The target is a pyridoxamine 5'-phosphate oxidase family protein from Zhenpiania hominis. The site is a mostly helical stretch and the loop after it, approached here by a nanobody.

Target sequence: MDEIMEFLKECKTSFVATCGGDQPYVRPQGFSMIYNGSLCFCTADEKATSKELKANPNVEISAANGTKFIRIRGKAEFQGQDAAEKALEMMPQLAQMVRPGKFEIFAVKGGTAVIADLTTGESKTIAL

Starting nanobody: QVQLQESGGGLVQAGGSLRLSCAASGRTDNILFMAWFRQTPGKEREFVAAIIWRNGNPLYADSVKGRLTISRGNAKNTVSLQMNVLKPDDTAVYYCAAFQRLGDRWYLYWGQGTQVTVSS

All structures and outcomes are computed, with each mutation's effect inferred from a predicted interface rather than measured. Numbering is sequential along each chain, not by an antibody scheme. Every mutation is in the nanobody, and each variant is made from and compared with the parent, the best design so far.

## W106T

In CDR3, W106 lies against the target's Q81, A84, L88 and F103. Is W106T predicted to be an improvement or a regression?

A large regression. The variant cannot be placed reliably on the target. Threonine is probably too small and polar to cover this largely hydrophobic patch.

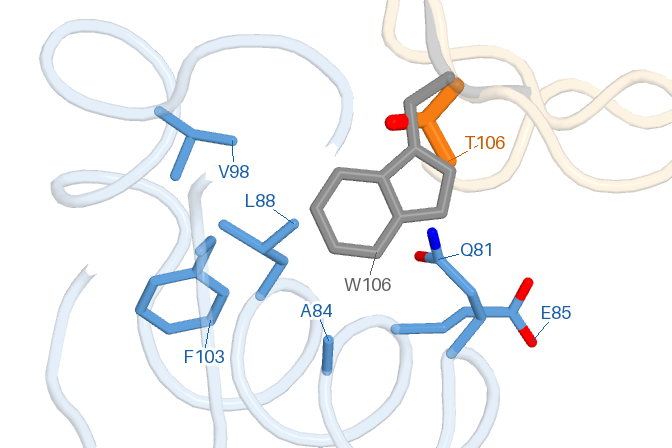
W106T laid onto the parent's pose near the target's Q81, A84, L88 and F103, with the old side chain gray, the new one orange and target residues blue. Only one of the repeated predictions is pictured each time, with dashes for its possible hydrogen bonds; the text counts only contacts that most of the models share.

## R101Y

R101, also in CDR3, touches the target's Q81 and forms salt bridges with D82 and E85. Is the R101Y variant a stronger binder?

No, it is predicted to be much weaker, and its docking is uncertain. A bulky, neutral ring may suit this acidic spot poorly.

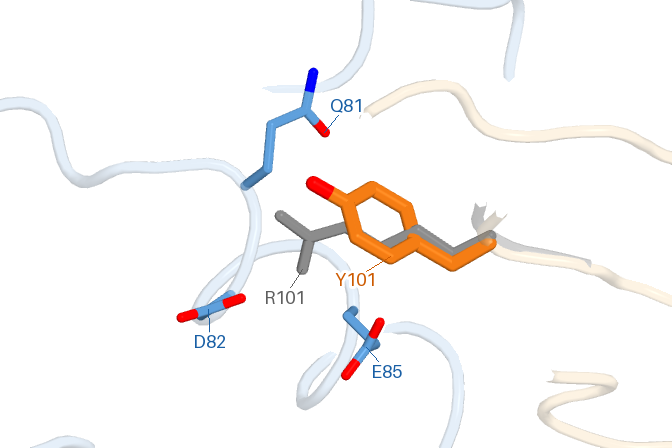
R101Y laid onto the parent's pose beside the target's Q81, D82 and E85.

## R101N

Asparagine offers a short amide in place of the same salt-bridging arginine. Should R101N go into affinity maturation?

It is optional, as predicted binding seems unaffected, and the parent keeps arginine. N101 hydrogen-bonds to the target's E85, suggesting that a well-placed neutral donor can stand in for the charge.

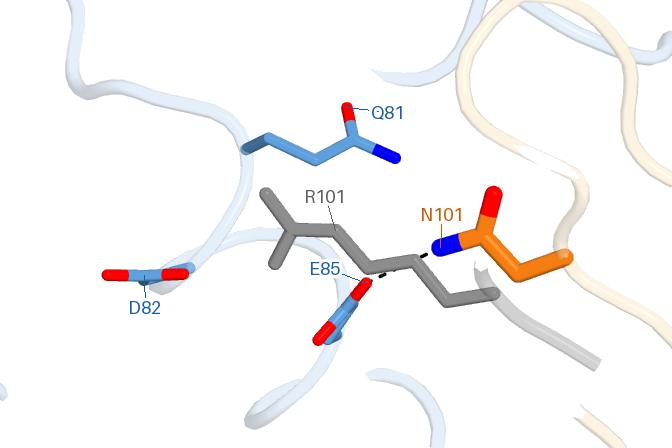
R101N beside the target's Q81, D82 and E85.

## A50I

A50 in CDR2 rests against the target's P92. Would you keep the A50I variant or drop it?

Drop it; predicted binding suffers. No dependable pose emerges, perhaps because branched isoleucine crowds a space that fits a methyl group.

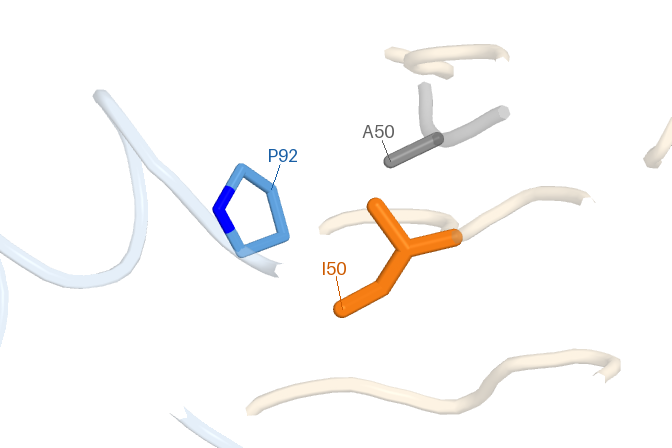
A50I next to the target's P92.

## A50I, L59P and R101P

A50 and L59 in CDR2 both meet the target's P92, while R101 pairs with D82 and E85. Do A50I, L59P and R101P together strengthen the nanobody's hold?

No, modelled binding gets far weaker, with no trustworthy pose. A50I is already unfavorable alone, and the prolines could distort the backbone, but their shares cannot be separated.

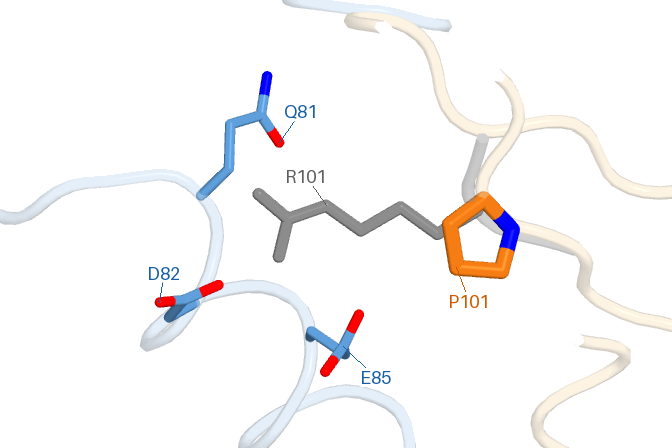
R101P, with the variant laid onto the parent's pose, near the target's Q81, D82 and E85.

## R101Q

Glutamine, one carbon longer than asparagine, replaces the arginine that reaches the target's Q81, D82 and E85. Gain, loss or no change from R101Q?

A large predicted loss, leaving the binding geometry unresolved. Since asparagine is tolerated, lost charge cannot be the whole story. Exact donor placement may matter, though no contacts are available to confirm this.

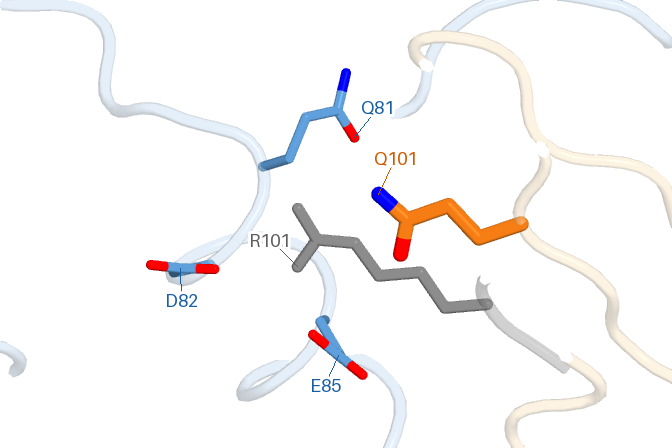
R101Q beside the target's Q81, D82 and E85.

## W106F

Phenylalanine puts a smaller aromatic ring where tryptophan meets the target's Q81, A84, L88 and F103. Does W106F improve on the parent or regress?

It improves predicted binding and becomes the parent. F106 touches the target's A84, E85, L88 and F103, and the nanobody's D104 gains a backbone hydrogen bond to Q81. The compact ring plausibly preserves hydrophobic cover while letting CDR3 settle better.

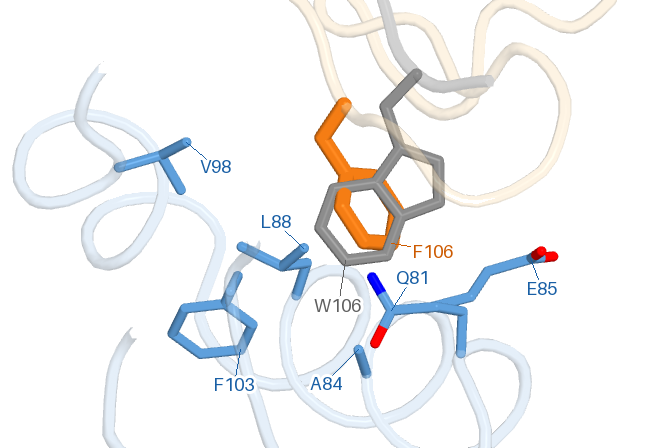
W106F among the target's Q81, A84, E85, L88, V98 and F103.

## D29F

D29 in CDR1 has no lasting contact with the target. Does D29F make a stronger binder?

No, it is expected to bind about as well, and is not carried forward. F29 does not engage the target either, which likely explains why so different a side chain matters so little.

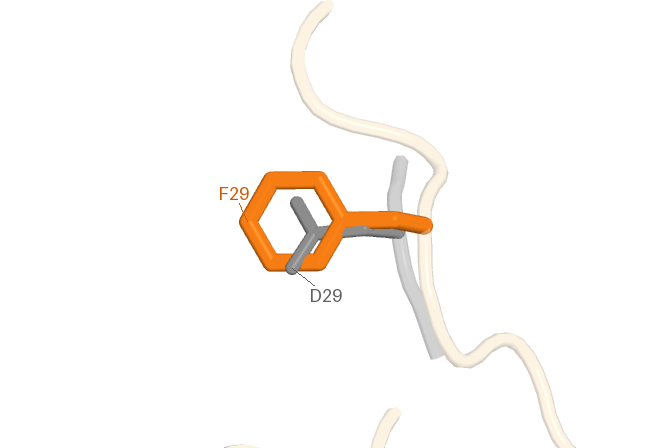
D29F, with no target residue close enough to draw.

## F99L

In the parent, F99 of CDR3 contacts the target's L88, A95 and V98. Does F99L belong in affinity maturation?

Yes; it seems to boost predicted binding, and this variant is the new parent. L99 keeps L88 and A95 but gives up V98. Flexible leucine may fit this nonpolar surface more comfortably than a rigid ring, despite covering less.

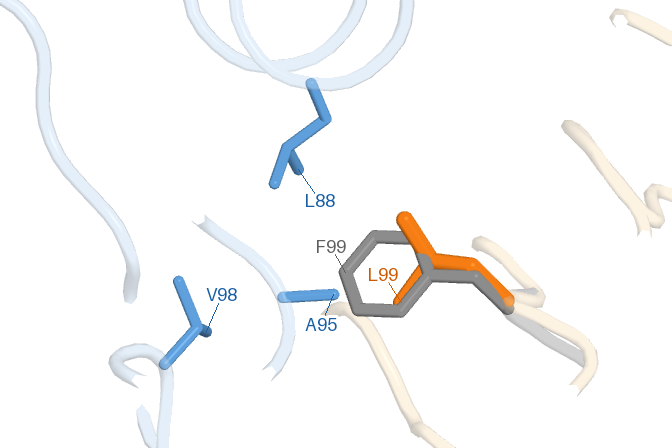
F99L facing the target's L88, A95 and V98.

## R101K, D104A and L108I

Within CDR3, R101 touches the target's Q81 and bridges D82 and E85, D104 hydrogen-bonds to Q81, and L108 lies against A95. Would you keep or drop R101K, D104A and L108I together?

Drop them; computed binding suffers badly. K101 retains only the E85 bridge, A104 merely grazes the target's Q81 and K102, and I108 hardly reaches A95. A new contact between the nanobody's W110 and the target's Q96 apparently cannot compensate. No single mutation can be blamed.

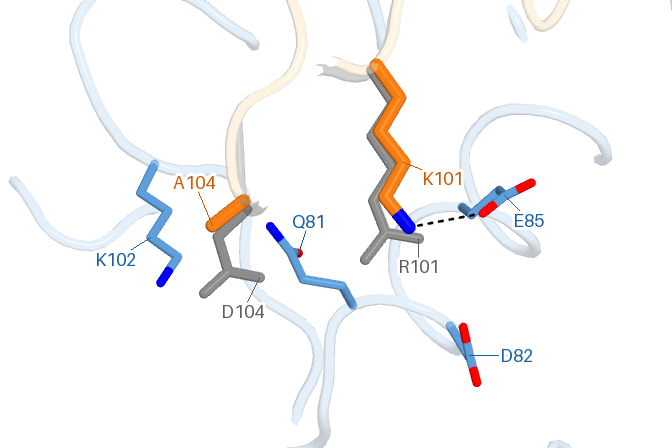
R101K and D104A near the target's Q81, D82, E85 and K102.

## F106Y

The parent's F106 now sits against the target's Q81, A84, E85 and L88. Does adding a hydroxyl through F106Y strengthen the hold?

No, predicted binding gets weaker. Y106 touches the target's E85, L88 and F103. The nanobody's D104 reaches K102 but loses its hydrogen bond to Q81, while R101 loses D82 and F33 loses L88. The hydroxyl may force the ring to shift, disturbing its neighbors.

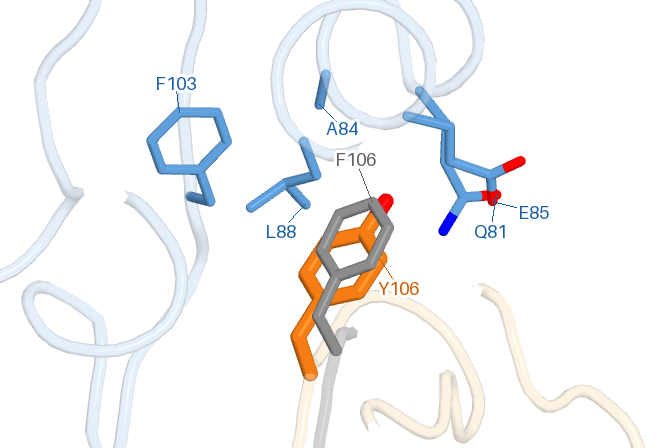
F106Y among the target's Q81, A84, E85, L88 and F103.

## F106D

Aspartate puts a short acid in place of that ring against the target's Q81, A84, E85 and L88. Gain, loss or no change from F106D?

A large loss in the prediction, and the pose shifts. D106 instead meets the target's V98 and K102 and hydrogen-bonds to the F103 backbone, while the nanobody's R54 switches its salt bridge from E89 to D82. A negative charge probably fits badly on a nonpolar patch bordered by E85.

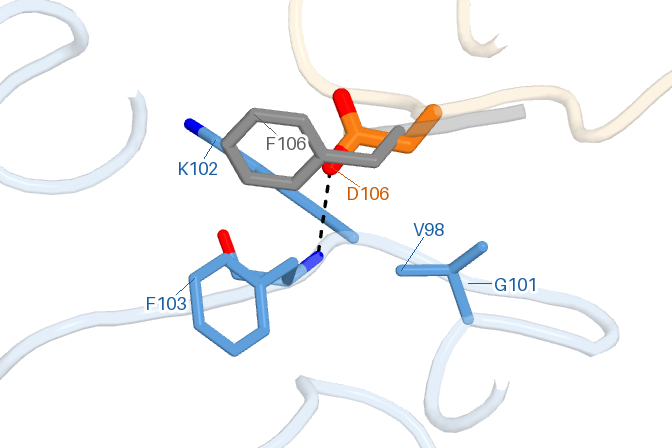
F106D near the target's V98, G101, K102 and F103, with the old binder laid onto the new pose.

## L32F, F33H and L99N

In CDR1, L32 touches the target's E85 and F33 covers L88 and P92; in CDR3, L99 meets L88 and A95. Are L32F, F33H and L99N together an improvement or a regression?

A large predicted regression. F32 spreads across the target's E85, L88 and E89, but H33 keeps only P92, N99 scarcely reaches L88 and A95, and the nanobody's D104 loses its hydrogen bond to Q81. More polar side chains around L88 are a plausible cause, though none is tested alone.

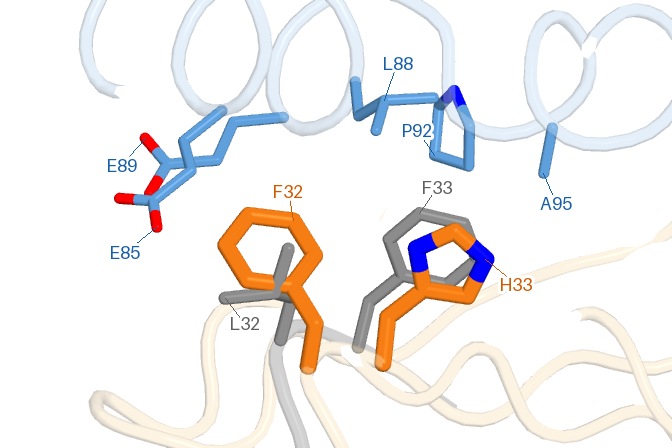
F33H and L32F near the target's E85, L88, E89, P92 and A95.

## L32V, F33W and G56N

Again L32 touches the target's E85 and F33 covers L88 and P92, while G56 in CDR2 makes no persistent contact. Do L32V, F33W and G56N give a stronger binder?

Yes, stronger in the model, and all three enter the parent. V32 touches the target's E85 and E89, and W33 lies over P92 and A95 and hydrogen-bonds to the L88 backbone. N56 stays clear of the target, while the nanobody's F37 loses Q96 and A50 loses P92. Tryptophan's pairing of a broad ring with an NH donor may help, but the credit belongs to the set.

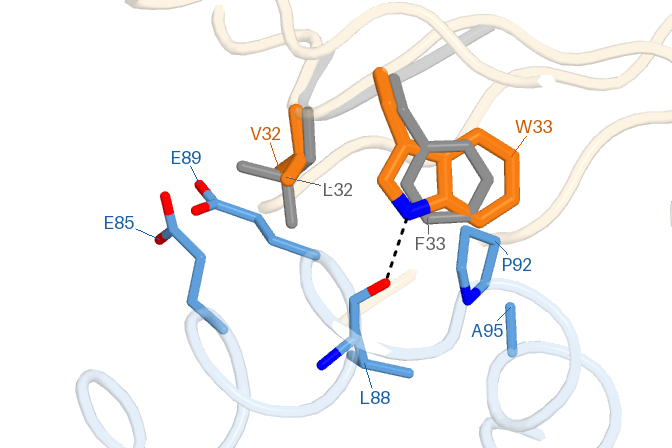
F33W and L32V near the target's E85, L88, E89, P92 and A95.

## L99I, R105Y and L108Y

Along CDR3, L99 now contacts the target's L88, R105 contacts K102, and L108 contacts A95 and Q96. Should L99I, R105Y and L108Y go into affinity maturation?

No; together they seem to undermine predicted binding. Both tyrosines keep their predecessors' partners, but I99 trades the target's L88 for A95, and the nanobody's F106 loses V98. Reduced cover of L88 may matter, but the nanobody's F37, A50 and R54 gain contacts, so the cause is unclear.

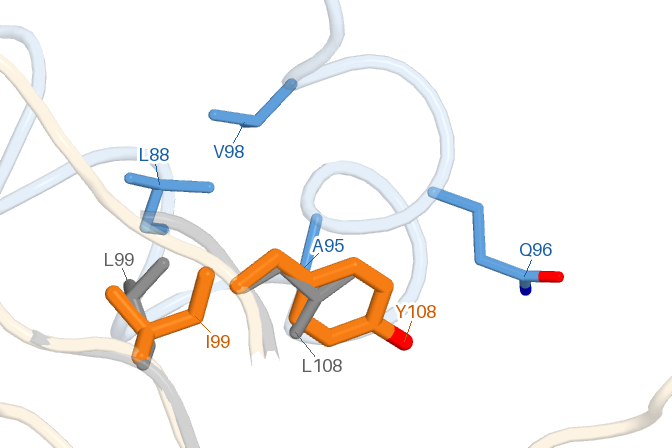
L108Y and L99I near the target's L88, A95, Q96 and V98.

## L59A

L59 in CDR2 leans on the target's P92. Keep or drop L59A?

Either way; predicted binding hardly shifts, so the parent stands. A59 no longer reaches P92, but the nanobody's A50 regains that contact, perhaps making up the difference.

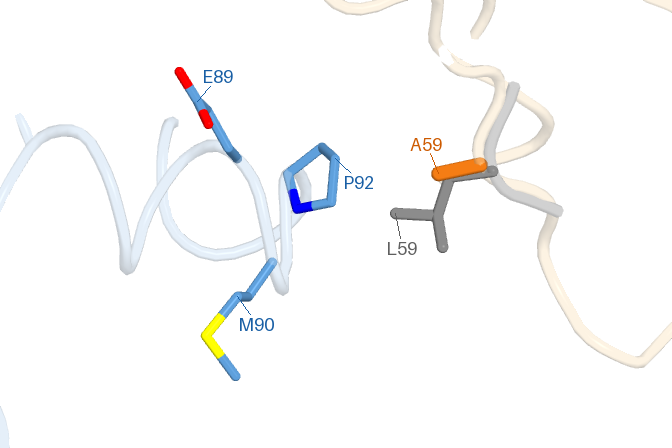
L59A near the target's E89, M90 and P92.

## What the target wants

The best design carries L32V, F33W, G56N, F99L and W106F. It is predicted to bind far better than the start, with a confidently modelled interface.

Final nanobody: QVQLQESGGGLVQAGGSLRLSCAASGRTDNIVWMAWFRQTPGKEREFVAAIIWRNNNPLYADSVKGRLTISRGNAKNTVSLQMNVLKPDDTAVYYCAALQRLGDRFYLYWGQGTQVTVSS

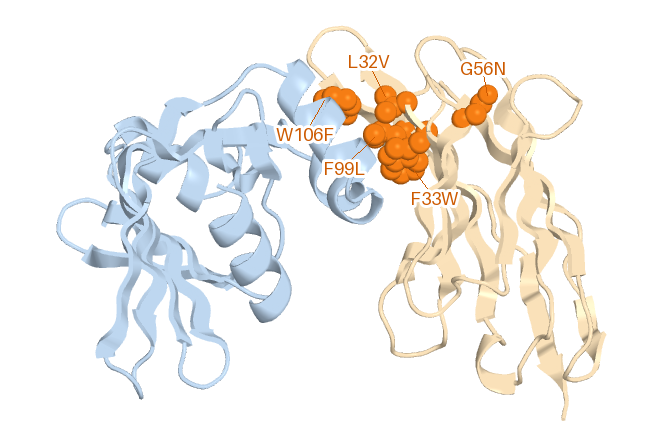
The final complex, with the target pale blue, the binder pale orange and side chains that differ from the start as orange spheres.

The predictions favor well-fitted hydrophobic cover of the target's A84, L88, P92 and A95. Nanobody position 106 does best with phenylalanine; tryptophan and tyrosine fare worse, and threonine and aspartate very poorly. At 99, leucine is preferred to phenylalanine. Tryptophan at 33 adds a hydrogen bond to the target's backbone, though it is tested only alongside V32 and N56.

At the site's polar end, the predictions favor the nanobody's R101 against the target's D82 and E85, with asparagine a comparable substitute and glutamine and tyrosine best avoided. The best design also keeps D104 hydrogen-bonded to the target's Q81 and R54 paired with E89. Near the target's P92, nanobody position 50 does better with alanine than isoleucine, whereas positions 29 and 59 tolerate the changes tried.